The target was the toxin ParE1/3/4 from Sphingomonadales, possibly a single domain of the full protein. Its binding site consisted of a strand and the neighbouring loops and helices, where hydrophobic side chains lay among serines and charged residues. The binder was a nanobody of 112 residues.

Target sequence: MAHIVRSPAARRDTIEIWRYVAQHDRTAADRLVRLFDSKLTMLRDEPLVGSPRPELATGLRSFVVGRYTLFYCPTGHGIELVRILHAARDIGSEQF

Starting nanobody: EVQLVESGGGLVQAGGSLRLSCVASGITISSRSMAWYRQPPGNERDWVATIYKGSTYYADSVKGRFTVSRDNAKNTLYLQMNSLEPEDTATYYCWDAANRIWGQGTLVTVSS

In silico complex, binder last:
């Protein structure tokens, strides 16, 4: 069965995003995290839906969800979620 | 310079069809991951469909109704939308992942 593995950094990103959104609307924050999970399930089964980002790290792919980008790697048995970053952020390879 | 220009949006009755076009310049789309996203009024952009090499992928909400394709000779990405529903009302965007570039969008309004 395919799996989703979440890195420590991705777990922290998720909490930080939830807290940021929840300051204004807790229901919206919960919906956003559920949306991330829904898209991660789709990517687990269809890893090529996201876009290759080899300039940032070998094997890295990205997928836009709202104002955020999911960064993940296919693992042969699913995916590993590496980071979730705001889409407008300047992003360098040091983030991975 | 890389540009994506969407067209083909408009007002359509539920059950109807539209074909959206995204003309690309400054890149060759045949080798790229290209996607359609949509932004319903008051909501975030949400993924609709992706074409990558010889494969197509669809969000569950549009499977069986929408078809993404491309014409390499015209450097154009298409979204054929059939059996449209009011919930499909949104601004539709073409996305080039390699350059991280959005088009300006084309509005689709589906009336009941």
């Amino acid at each position: 069965m395919a799996h989703i593995v979440r890195s420590p950094a991705a777990r922290r990103d998720t909490i930080e995003i939830w807290r940021y959104v929840a300051q204004h609307d807790r229901t919206a924050a919960d919906r956003l995290v559920r949306l991330f999970d829904s898209k991660l399930t789709m990517l687990r089964d269809e890893p090529l839906v996201g876009s290759p980002r080899p300039e940032l790290a070998t094997g890295l792919r990205s997928f836009v969800v709202g104002r955020y980008t999911l960064f993940y790697c296919p693992t042969g048995h699913g995916i590993e979620l590496v980071r979730i970053l705001h889409a407008a952020r300047d992003i360098g390879s040091e983030q991975f | 310079e890389v540009q994506l220009v969407e067209s083909g949006g408009g007002l359509v009755q539920a059950g109807g069809s539209l074909r959206l076009s995204c003309v690309a310049s400054g890149i060759t789309i045949s080798s790229r991951s290209m996607a359609w996203y949509r932004q319903p009024p008051g909501n975030e952009r949400d993924w609709v469909a992706t074409i990558y090499k010889g494969s197509t992928y669809y969000a569950d909400s549009v499977k069986g109704r929408f078809t993404v394709s491309r014409d390499n000779a015209k450097n154009t990405l298409y979204l054929q939308m059939n059996s449209l529903e009011p919930e499909d009302t949104a601004t539709y965007y073409c996305w080039d992942a390699a350059n991280r570039i959005w088009g300006q969008g084309t509005l689709v309004t589906v009336s009941s």

Residues are numbered sequentially along each chain, without an antibody numbering scheme. All structures and binding outcomes described here were computed, and none was measured in an experiment.

In the starting model, the nanobody's framework residue Trp47 rested against the target's Met42, Val49 and Phe63. The binder's Tyr37 and Trp95 met the target's Val64, while its Glu44 and Asp46 formed salt bridges with the target's Arg67 and Lys39, respectively. CDR2 covered the target's Glu46, Leu48 and Val49.

The first variant changed Thr50 to Trp in CDR2, and computed binding fell sharply. Threonine had lain against the target's Val49, whereas the variant could not be placed reliably on the target. The indole was probably too large for the space, and the starting design was retained.

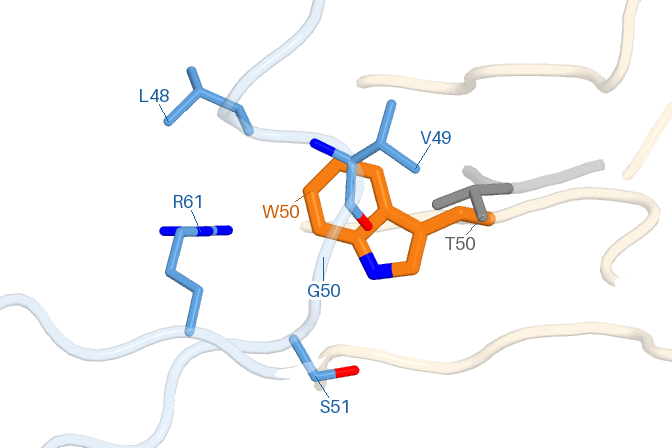
Thr50 to Trp, with the old side chain in gray, the new one in orange and target residues, including Leu48, Val49 and Ser51, in blue. In every panel, a dashed line is a polar contact in that particular model; the description keeps to bonds found in a majority of the models.

Ser33 to Leu, in CDR1, scored far below the starting design. Serine had only grazed the target's stretch from Val49 to Pro52, and leucine gave no dependable binding mode. What looked like room to fill may have been too narrow for a branched hydrocarbon.

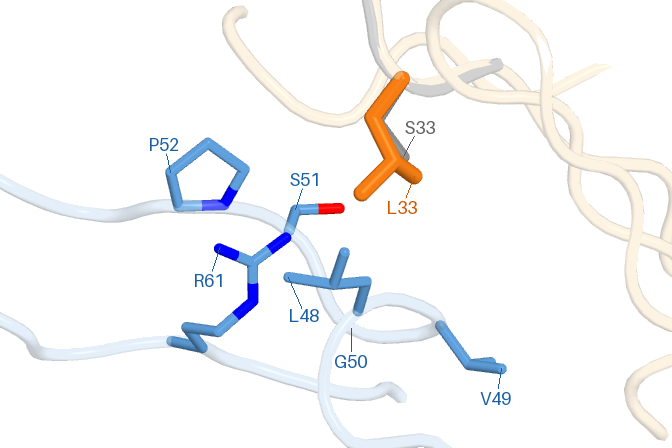
Ser33 to Leu beside the target's Val49, Gly50, Ser51 and Pro52.

With Trp95 to Phe in CDR3, computed binding went up, and this variant became the best design so far. Both rings contacted the target's Val64. Elsewhere, packing was lost between the binder's Glu44 and the target's Arg67, and between the binder's Thr50 and the target's Val49. The contacts therefore did not explain the gain, although the smaller ring may have fitted more easily.

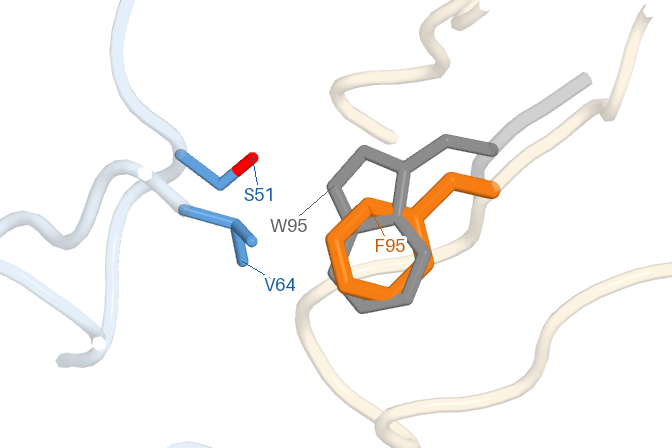
Trp95 to Phe with the target's Ser51 and Val64.

On the Phe95 background, Ser33 to Arg made the nanobody far less likely to bind, by the model. In the best design so far, Ser33 touched the target's Ser51 and formed a hydrogen bond with it. Arginine yielded no credible complex, plausibly because such a long side chain could not be housed at so close a contact.

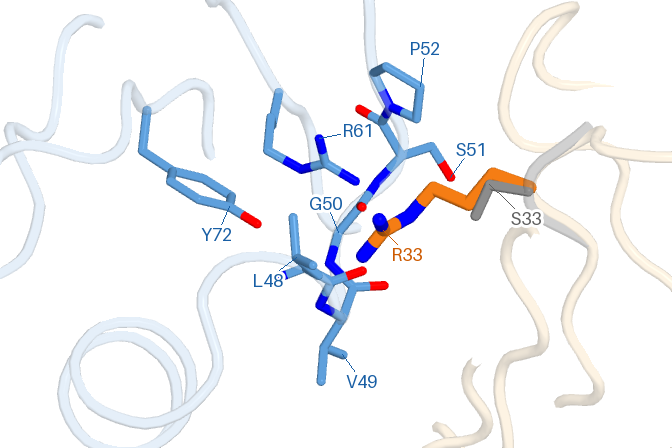
Ser33 to Arg near the target's Ser51, Pro52 and Arg61.

The variant carrying Tyr52 to Lys in CDR2 was expected to be a much weaker binder. The tyrosine had lain against the target's Leu48 and Pro52, and without it the nanobody's placement became uncertain. A flexible, charged chain was presumably a poor substitute for a ring on these nonpolar residues.

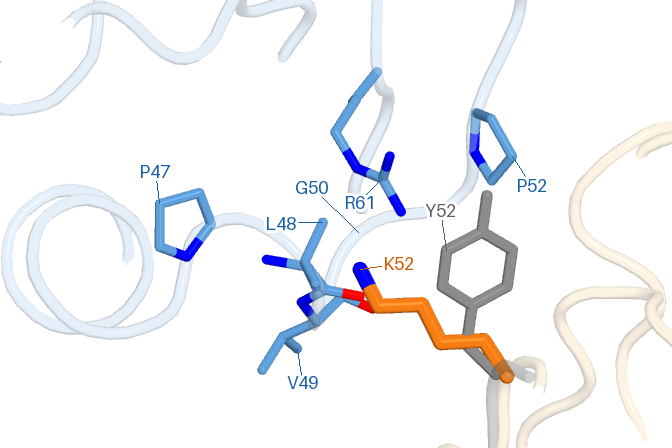
Tyr52 to Lys with the target's Leu48, Val49 and Pro52.

Changing the binder's Thr50 to Asp sent computed binding far down. In the Phe95 design, threonine made a hydrogen bond to the backbone of the target's Val49; with aspartate, no trustworthy arrangement emerged. A likely reason was the cost of burying a carboxylate beside a hydrophobic residue, together with the loss of a hydroxyl donor.

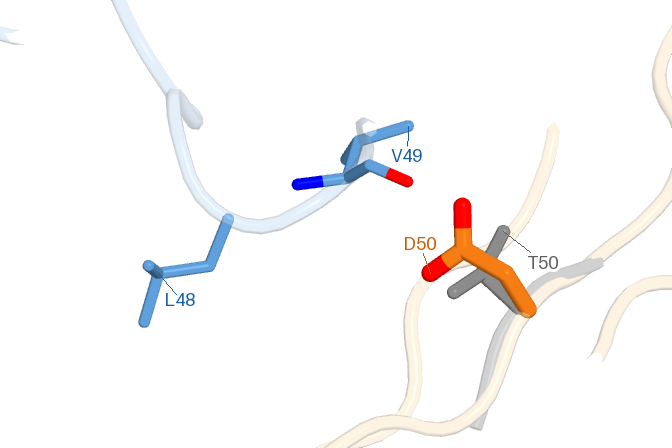
Thr50 to Asp beside the target's Leu48 and Val49.

Ser33 to Glu scored far below the best design so far. The edit removed the hydroxyl that bonded to the target's Ser51 and left the complex poorly defined. Since hydrophobic, positive and negative replacements had now fared alike, size seemed a better explanation than charge.

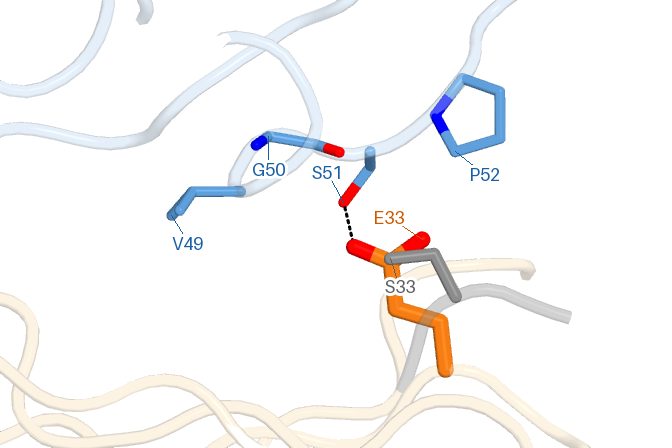
Ser33 to Glu with the target's segment from Val49 to Pro52.

Ser33 to Thr was expected to hurt, though less severely. Threonine lost both the hydrogen bond and the packing with the target's Ser51, and only brushed its Val49 and Gly50. The binder's Thr50 regained packing against the target's Val49, but the binder's Tyr52 lost the target's Pro52. Even one added methyl group appeared to disturb the fit, so serine stayed.

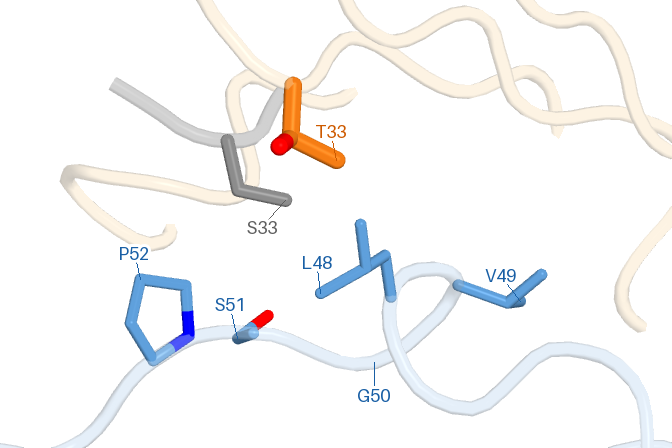
Ser33 to Thr alongside the target's Val49, Gly50, Ser51 and Pro52.

In CDR3, Ala97 to His lowered computed binding. Alanine had scarcely reached the target's Ser51, Arg53 and Ser62. Histidine made fuller contact with the target's Ser51 and Phe63, but the binder's Ser33 lost its hydrogen bond to that serine. The added packing apparently did not repay the loss.

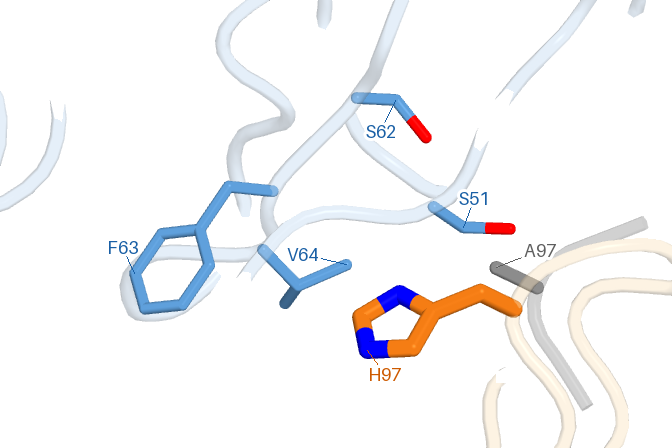
Ala97 to His with the target's Ser51, Ser62, Phe63 and Val64.

Tyr57 to Leu, in CDR2, left the nanobody much less likely to bind, by the model. Tyrosine had spanned the target's Glu46, Leu48 and Val49, while the leucine variant found no convincing position. This suggested that hydrophobicity alone could not replace the reach and flat face of the ring.

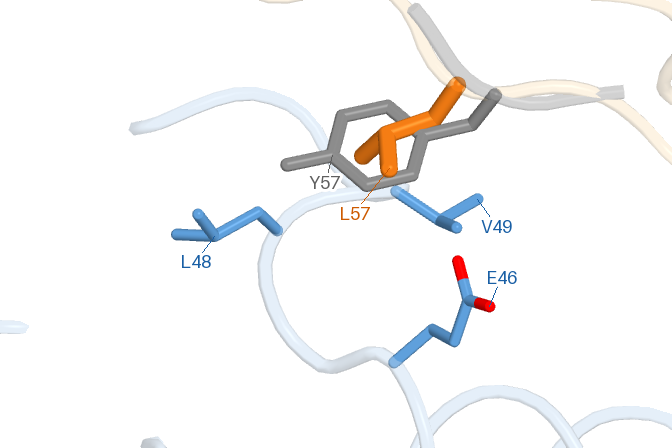
Tyr57 to Leu beside the target's Glu46, Leu48 and Val49.

When the binder's Tyr57 was changed to Asp, computed binding again dropped steeply. No reliable complex remained to inspect, but aspartate would have offered little surface to the target's Leu48 and Val49, and its charge may have been repelled by the target's Glu46.

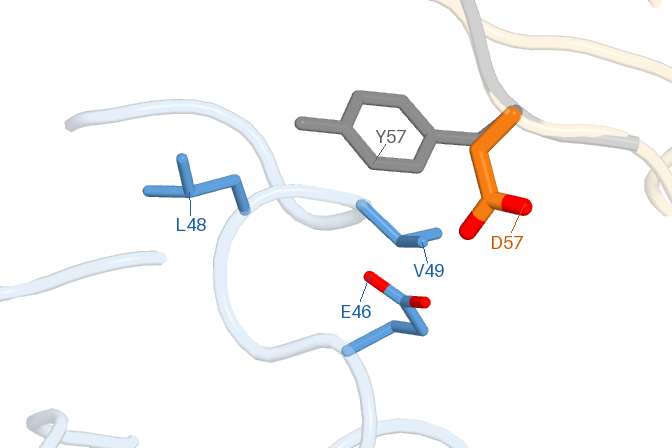
Tyr57 to Asp with the target's Glu46, Leu48 and Val49.

The variant with Ser33 to Asn scored far below the best design so far, which still carried only the Phe95 edit. Asparagine kept contact with the target's Ser51 but exchanged the hydrogen bond there for bonds to the target's backbone at Val49 and Gly50. The binder's Trp102 gained contact with the target's Val64, while the binder's Tyr57 lost the target's Leu48. These changes did not readily account for so large a fall, and new hydrogen bonds were evidently no guarantee of a better prediction.

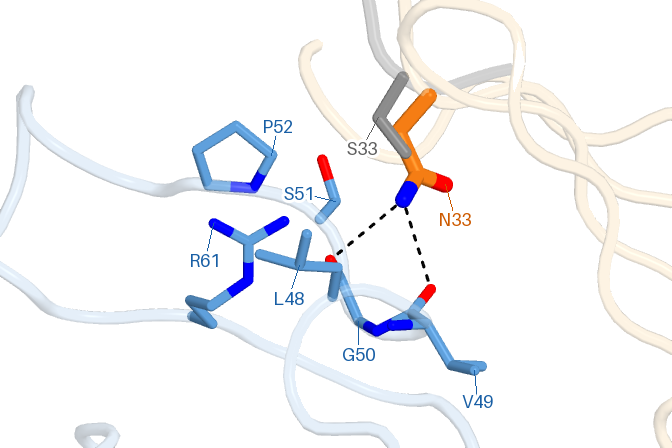
Ser33 to Asn near the target's Leu48, Val49, Gly50 and Ser51.

Ala97 to Asp raised computed binding, and the edit joined Phe95 in the best design so far. Where alanine had made only glancing contact, aspartate lay against the target's Ser51, formed a salt bridge with its Arg53 and made a hydrogen bond to its Ser62. A short carboxylate seemed well matched to this group of hydroxyls and positive charge.

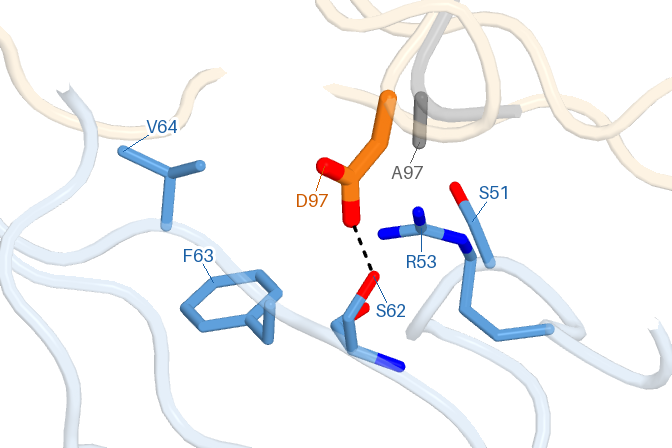
Ala97 to Asp with the target's Ser51, Arg53 and Ser62.

From that design, Asp97 to Glu produced what was expected to be a far weaker binder. The charge was unchanged, yet the model could no longer settle the nanobody on the target. The extra methylene may have carried the carboxylate beyond the point where it could engage the target's Arg53 and Ser62 together.

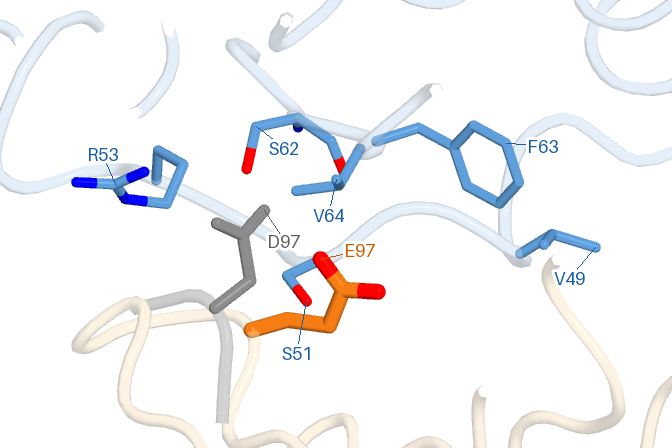
Asp97 to Glu among the target's Ser51, Arg53 and Ser62.

Tyr57 to Leu was then tried with Asp97 present, and it scored far below the best design so far. As before, replacing the ring that covered the target's Glu46, Leu48 and Val49 left no dependable binding mode. The salt bridge in CDR3 apparently could not compensate.

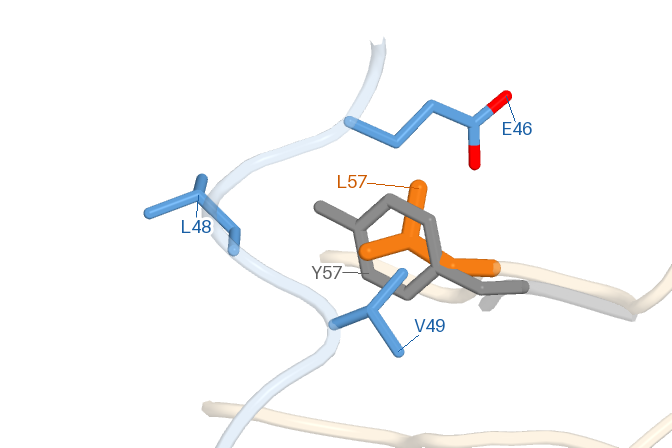
Tyr57 to Leu in the Asp97 design, with the target's Glu46, Leu48 and Val49.

Computed binding went down with Asp97 to Gln. Glutamine still touched the target's Ser51 and bonded to the backbone of its Val49, and the backbone of the binder's Ala98 gained a hydrogen bond to the target's Ser51. However, the salt bridge to the target's Arg53 and the bond to its Ser62 were gone, and the neutral replacements were probably worth less.

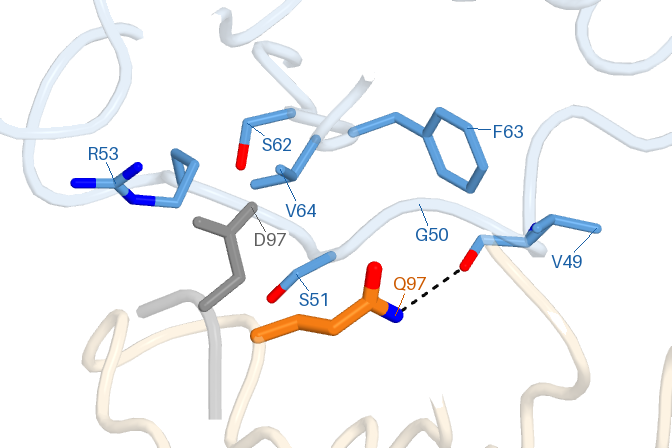
Asp97 to Gln with the target's Val49, Ser51, Arg53 and Ser62.

Tyr57 to Glu was expected to hurt greatly. With the aromatic cover of the target's Glu46, Leu48 and Val49 removed, the variant had no well-defined placement. Charge repulsion may have contributed, but loss of the ring was the feature shared by every replacement at this position.

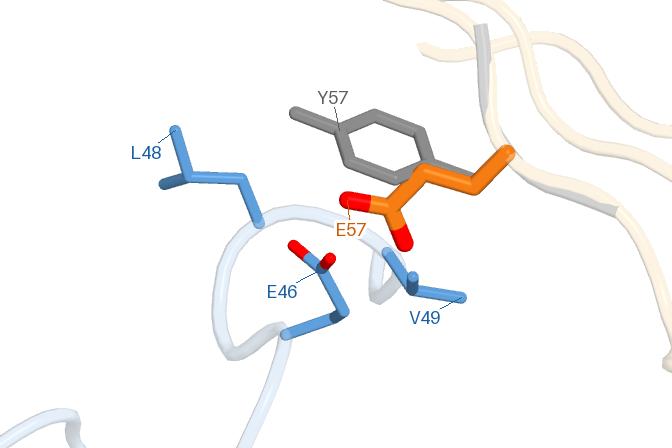
Tyr57 to Glu beside the target's Glu46, Leu48 and Val49.

The best design overall carried two edits, Trp95 to Phe and Ala97 to Asp. It scored far above the starting nanobody in predicted binding, and its interface was modelled with moderate confidence.

Final nanobody: EVQLVESGGGLVQAGGSLRLSCVASGITISSRSMAWYRQPPGNERDWVATIYKGSTYYADSVKGRFTVSRDNAKNTLYLQMNSLEPEDTATYYCFDDANRIWGQGTLVTVSS

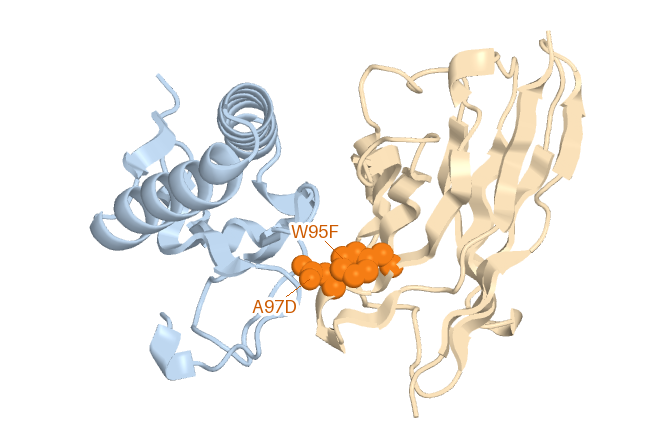
The final complex, with the target in pale blue, the nanobody in pale orange and its Phe95 and Asp97 side chains as orange spheres.

Against this target, the predictions favored aromatic cover of the hydrophobic residues and short polar side chains between those contacts. The binder's Tyr52 and Tyr57 covered the target's stretch from Glu46 to Pro52, and Phe was preferred to Trp at binder position 95, against the target's Val64. Binder position 97 did best with aspartate, which reached the target's Ser51, Arg53 and Ser62, while positions 33 and 50 did best with their original serine and threonine.

The binder's Tyr37, Trp47 and Trp102 supplied further packing, its Glu44 and Asp46 supplied salt bridges, and its Arg100 bonded to the target's backbone at Ala87 and Arg89, although no edit tested these roles. The predictions argued against enlarging the binder's Ser33, placing bulk or negative charge at position 50, removing the ring at 52 or 57, and lengthening or neutralizing Asp97.